Scientist: The target is polyketide cyclase from Vibrio ishigakensis: MLELGAKELIQSLDNLMYDFDLEKISGFIDHNFAPNAKIQLAHPFETLSNPQALAYEVYQPLLEAVPDLEKRTYISMAGEARGACWVGVAGYYTGSFLEPWLDIPPTGHQMSMRFHEFYRIEDNKVVEVQALWDIPQLMMQAGGLAYGAKSRLGVEPASTSLERWLGSGY

The starting minibinder is: MIVYEGRPNGFYRVVVDLDDGDGAWASALYDLETDRLIMAMAMVDGEEIDTDDLPDDATPEEAEAWFLERLR

All structures and binding outcomes here are predictions, not measurements.

Does N9D undermine what the starting binder does well?

Colleague: No, it is predicted to build on it, and becomes the baseline. This loop position trades a hydrogen bond to target Glu128 for a salt bridge to Arg120 and a backbone hydrogen bond to Arg82. In the shifted pose, these probably outweigh repulsion from Glu128.

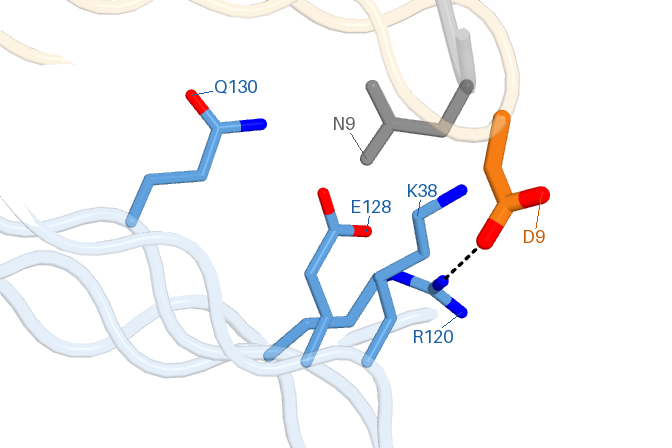
N9D, old side chain gray and new orange, with target Arg120 and Glu128 in blue. Each close-up shows one of several predicted models, with close polar atoms joined by dashes; the text counts only contacts that most of the models share.

Scientist: With G10Q+R13K+L29V, would the complex be more or less stable?

Colleague: Far less stable, by prediction. Binder loop position 10 loses its backbone bond to target Arg82. On the binder's strands, Lys13 abandons arginine's contacts with target Phe118, Gln130, Ala131 and Leu132, while the shorter Val29 misses target Trp86.

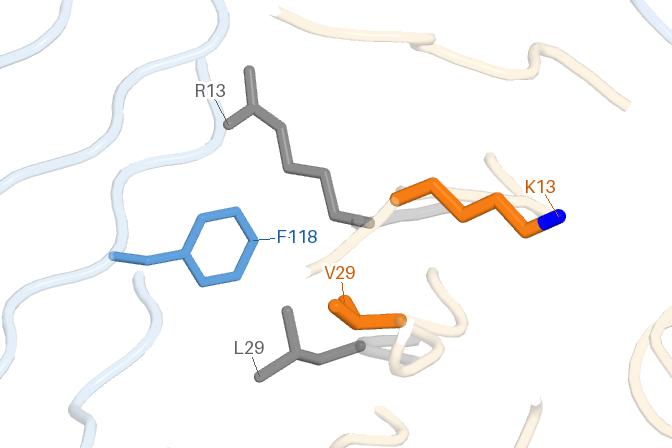
R13K and L29V, overlaid near target Phe118.

Scientist: Would you expect P8V+R13L+L68R to help engagement?

Colleague: Yes, it should help, and it becomes the baseline. The contacts don't explain why: strand residues Val8 and Leu13 merely retain some earlier packing, on target Lys38, Phe118 and Gln130, and helix position 68 still makes no lasting contact.

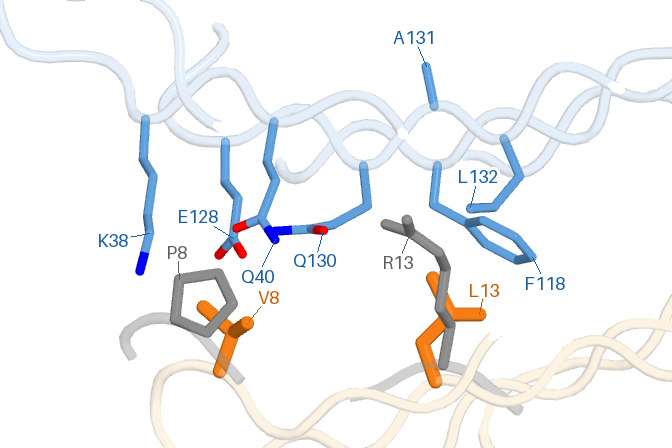
P8V and R13L with target Lys38, Phe118 and Gln130.

Scientist: Does D9E+W25F+M39G undermine the baseline?

Colleague: Yes, severely, with no reliable complex predicted. Binder strand residues Trp25 and Met39 cover target patches around His116 and Trp86 respectively, so shrinking both plausibly removes too much packing.

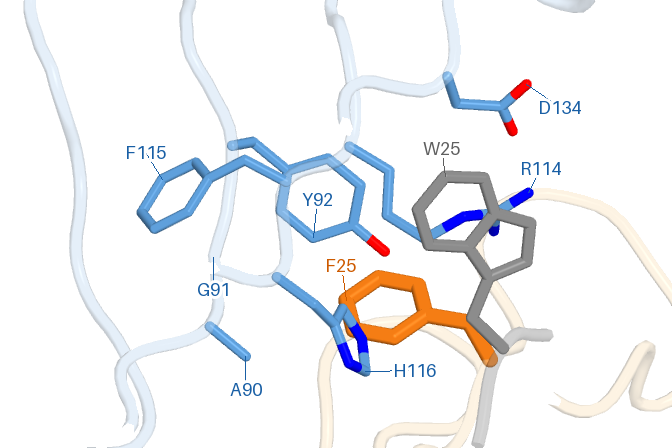
W25F on the earlier pose, with target Arg114 and His116.

Scientist: Would W25F+G46Y+T51G make the complex more or less stable?

Colleague: Much less stable in the model. Binder Phe25 keeps target Leu132 and Asp134 but loses Arg114, His116 and Trp133. Both loop positions only graze the target, before and after, so I suspect the smaller ring.

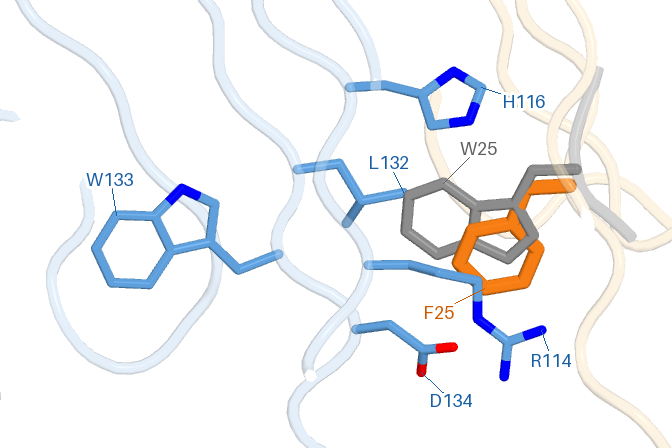
W25F with target Arg114, His116 and Leu132.

Scientist: Should Y4N+L13F+W25Y help the binder engage?

Colleague: No, it should hinder it greatly. Among these strand residues, Asn4 loses tyrosine's hydrogen bond to target Gln40, Phe13 keeps leucine's partners, and Tyr25 retains only target Arg114. Tryptophan's broad double ring again seems hard to replace.

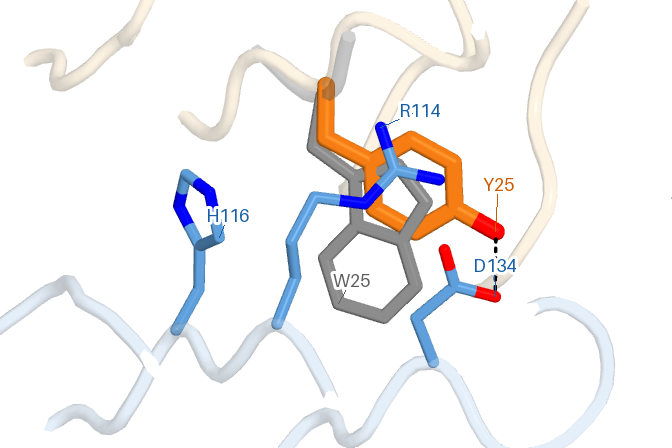
W25Y, overlaid near target Arg114, His116 and Asp134.

Scientist: Does G10P alone undercut the baseline?

Colleague: Yes, the prediction is far worse. Glycine's backbone hydrogen bond to target Arg82 gives way to a glancing touch, and the pose shifts. Proline restricts the backbone and lacks an amide hydrogen, which may not suit the loop in this sequence.

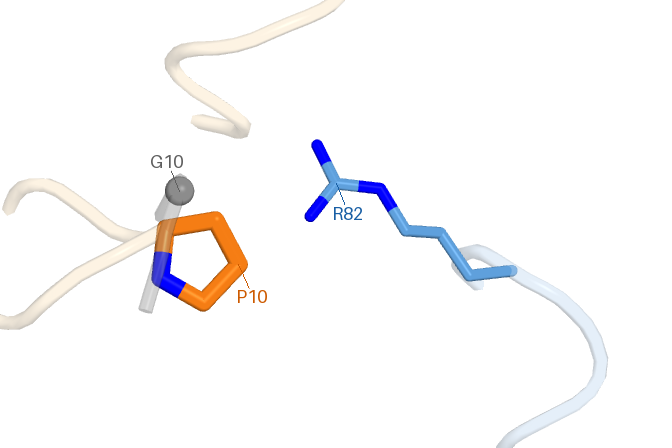
G10P with target Arg82.

Scientist: How would V15D+E33Q+A40V affect the complex's stability?

Colleague: It should drop sharply, and no dependable pose emerges. Binder strand residue Asp15 puts charge where valine meets target Leu132, and loop residue Gln33 cannot keep glutamate's salt bridge to target Arg82. Either could be costly.

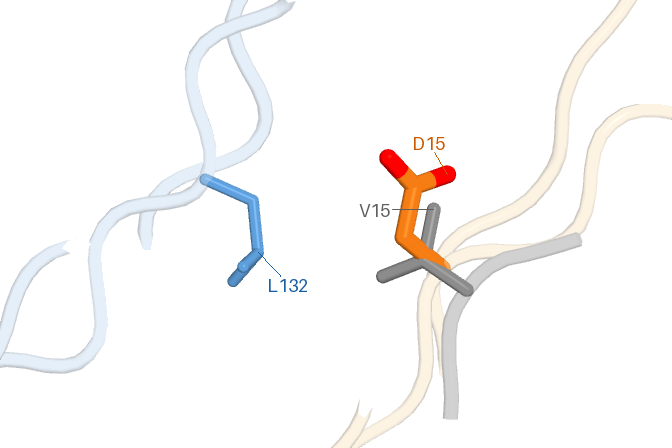
V15D on the earlier pose, with target Leu132.

Scientist: Would you expect D9S+F11H+L29F to help?

Colleague: No, it should hinder engagement. Binder Ser9 exchanges links to target Arg82 and Arg120 for hydrogen bonds to Glu128 and Gln130. On the second strand, His11 keeps only target Trp86, losing Ala81, Arg82 and Arg120. Binder Phe29 adds target Gln130, apparently too little compensation.

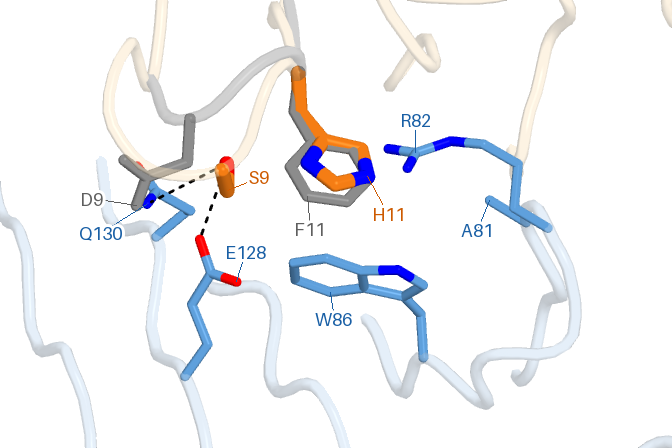
D9S and F11H, overlaid near target Arg82, Trp86 and Glu128.

Scientist: Does G10P+L13R+I38V undermine the baseline's strengths?

Colleague: No, this candidate is predicted to build on them and becomes the baseline. The pose shifts: binder Pro10 trades glycine's backbone bond for packing against target Arg82 and Trp86, and binder Asp9 gains a salt bridge to Arg82. The restored Arg13 leaves target Phe118, hydrogen-bonding to Gln130 and resting on Leu132, while fourth-strand Val38 keeps only target Ala81. Since proline alone fares badly, its effect evidently depends on the accompanying replacements.

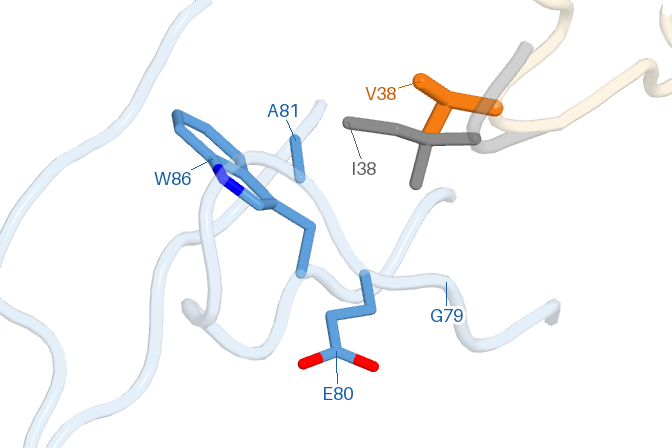
I38V with target Gly79, Ala81 and Trp86.

Scientist: With I2F+D17Y+L29H, is the complex more or less stable?

Colleague: Far less, with no convincing arrangement predicted. On the binder's strands, Tyr17 removes the charge that pairs with target Arg114, and His29 brings polarity where leucine meets target Phe118. Both are plausible causes.

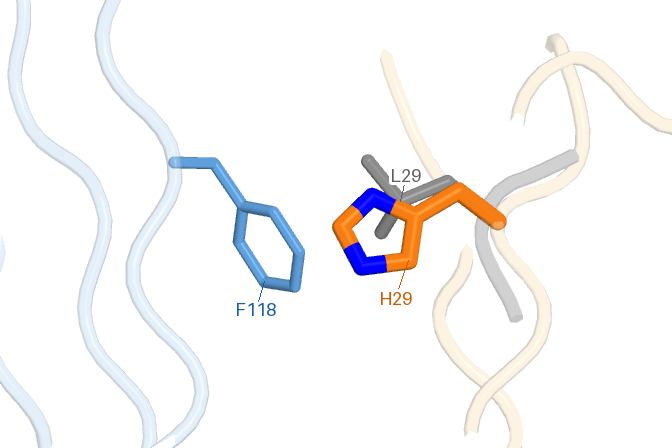
L29H on the earlier pose, with target Phe118.

Scientist: Should P10Y+E33R+A40S aid engagement?

Colleague: No, it should hinder it badly, and the binder's placement becomes uncertain. Its loop residues Pro10 and Glu33 both contact target Arg82, and reversing the charge at 33 probably turns attraction into repulsion.

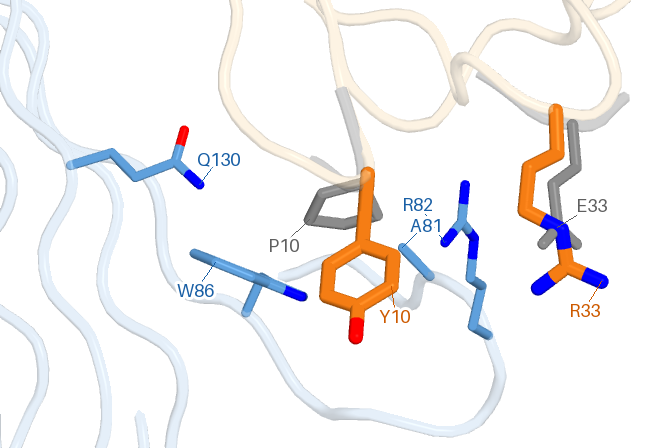
P10Y and E33R on the earlier pose, with target Arg82 and Trp86.

Scientist: Does R13Q+D31E+A40I compromise the baseline?

Colleague: Yes, heavily, in the prediction. Strand residues Gln13 and Glu31 still bond to target Gln130 and Arg82 respectively, and binder position 40 still just brushes target Met77. But the pose moves and binder Asp9 loses its bonds to Arg82 and Gln130, which may matter more.

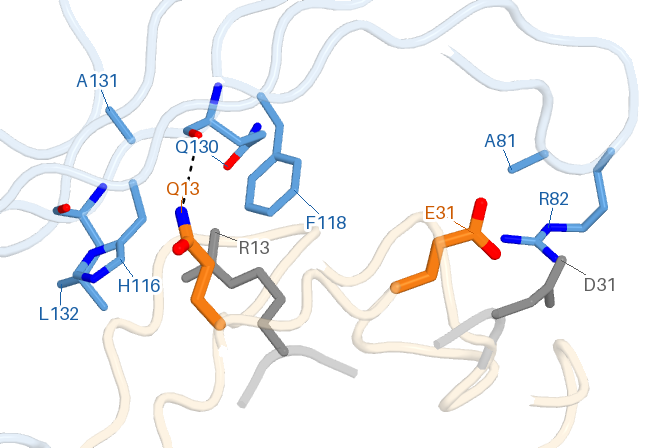
R13Q and D31E with target Arg82 and Gln130.

Scientist: Would V8Y+L32D+M39F raise or lower the complex's stability?

Colleague: It should lower it greatly, although binder Tyr8 adds target Gln40 and loop residue Asp32 gains a salt bridge to target Arg82. Fourth-strand Phe39 leaves target Met77 and Trp86 for Ala78, Gly79 and Phe118. Perhaps a rigid ring fits less well than flexible methionine.

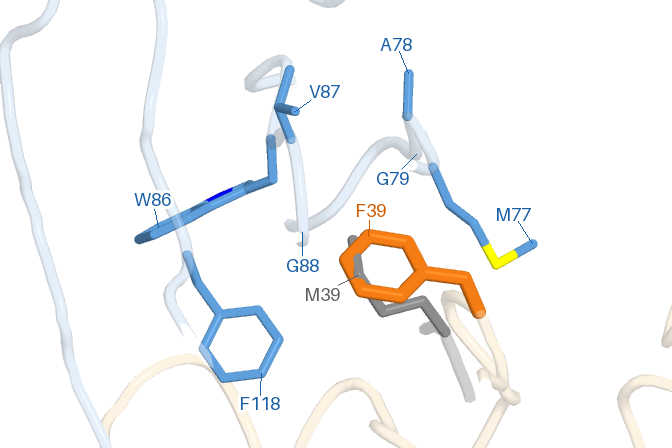
M39F with target Met77, Trp86 and Phe118.

Scientist: Would you expect D31S+M39L+M43Y to help?

Colleague: No, it should hurt considerably. Binder Ser31 loses the salt bridge to target Arg82, and branched Leu39 loses target Met77 and Gly88 while gaining Phe118. Along the same strand, Tyr43 leaves target Tyr92 for other partners as the pose shifts. No single cause can be isolated.

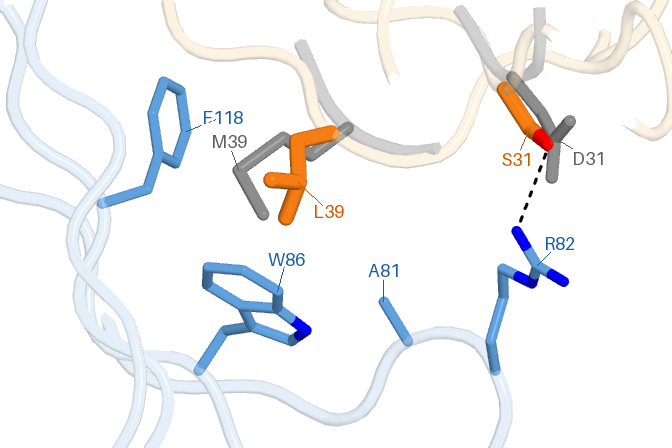
M39L and D31S, overlaid near target Arg82, Trp86 and Phe118.

Scientist: Does R13F+V38S+M39K undermine the baseline?

Colleague: Yes, drastically, with no trustworthy pose computed. Binder Phe13 cannot make arginine's hydrogen bond to target Gln130, while Ser38 and Lys39 would bring polarity and charge to nonpolar contacts with target Ala81, Met77 and Trp86.

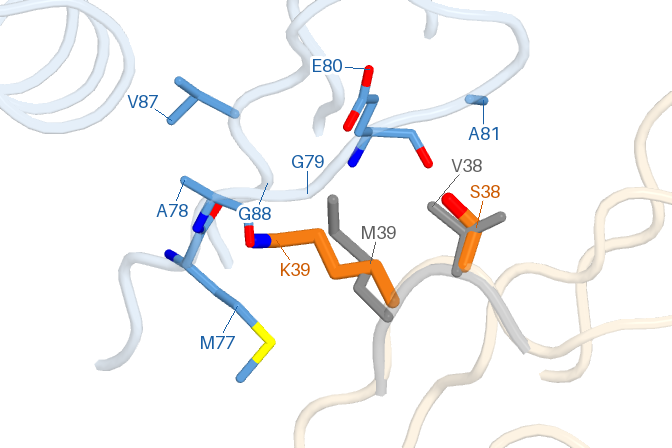
M39K and V38S on the earlier pose, with target Met77 and Ala81.

Scientist: If E5Y+P10H+V38D goes in, is the complex more or less stable?

Colleague: Much less, the model suggests. First-strand Tyr5 gains only a faint contact, and binder His10 loses proline's packing on target Arg82 and Trp86. Binder Asp38 leaves target Ala81 and pairs with Arg82, but binder Asp9 loses that pairing, so the loop's hold seems disrupted.

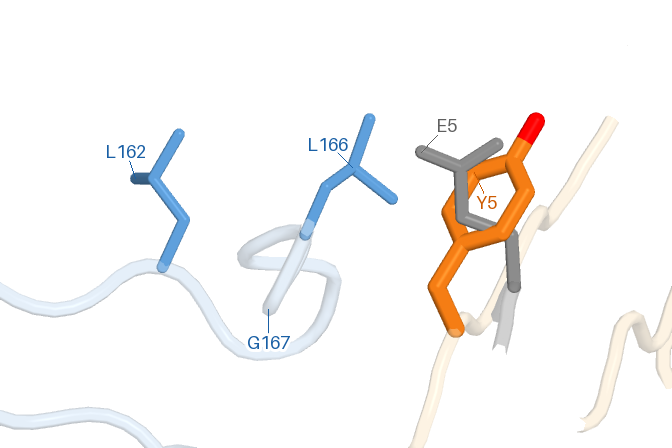
E5Y with target Leu166 and Gly167.

Scientist: Which design is best overall?

Colleague: The one carrying P8V+N9D+G10P+I38V+L68R, predicted to be far better than the start, with a confidently modelled interface: MIVYEGRVDPFYRVVVDLDDGDGAWASALYDLETDRLVMAMAMVDGEEIDTDDLPDDATPEEAEAWFRERLR

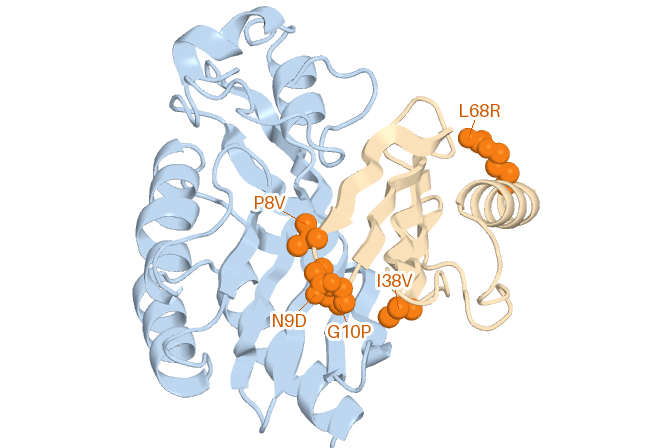
The final complex, target pale blue and binder pale orange, with changed side chains as orange spheres.

Scientist: What does this target want from a binder?

Colleague: The predictions favor nonpolar side chains against its strands: broad Trp25 by target Tyr92, Arg114 and His116, Leu29 on target Phe118, and flexible Met39 and Met41 around target Met77 and Gly88. They also favor acids facing its arginines, with binder Asp9, Asp31 and Glu33 at Arg82, and binder Asp17 and Asp22 at Arg114. Binder Pro10 suits target Arg82 and Trp86 when it arrives with Arg13 and Val38.

Most replacements come in groups, so individual blame is tentative. Still, the predictions argue against smaller rings at binder position 25, replacing Met39, polar residues at 15, 29 or 38, and removing the acids' charges. An added salt bridge is no assurance of improvement when existing packing is lost.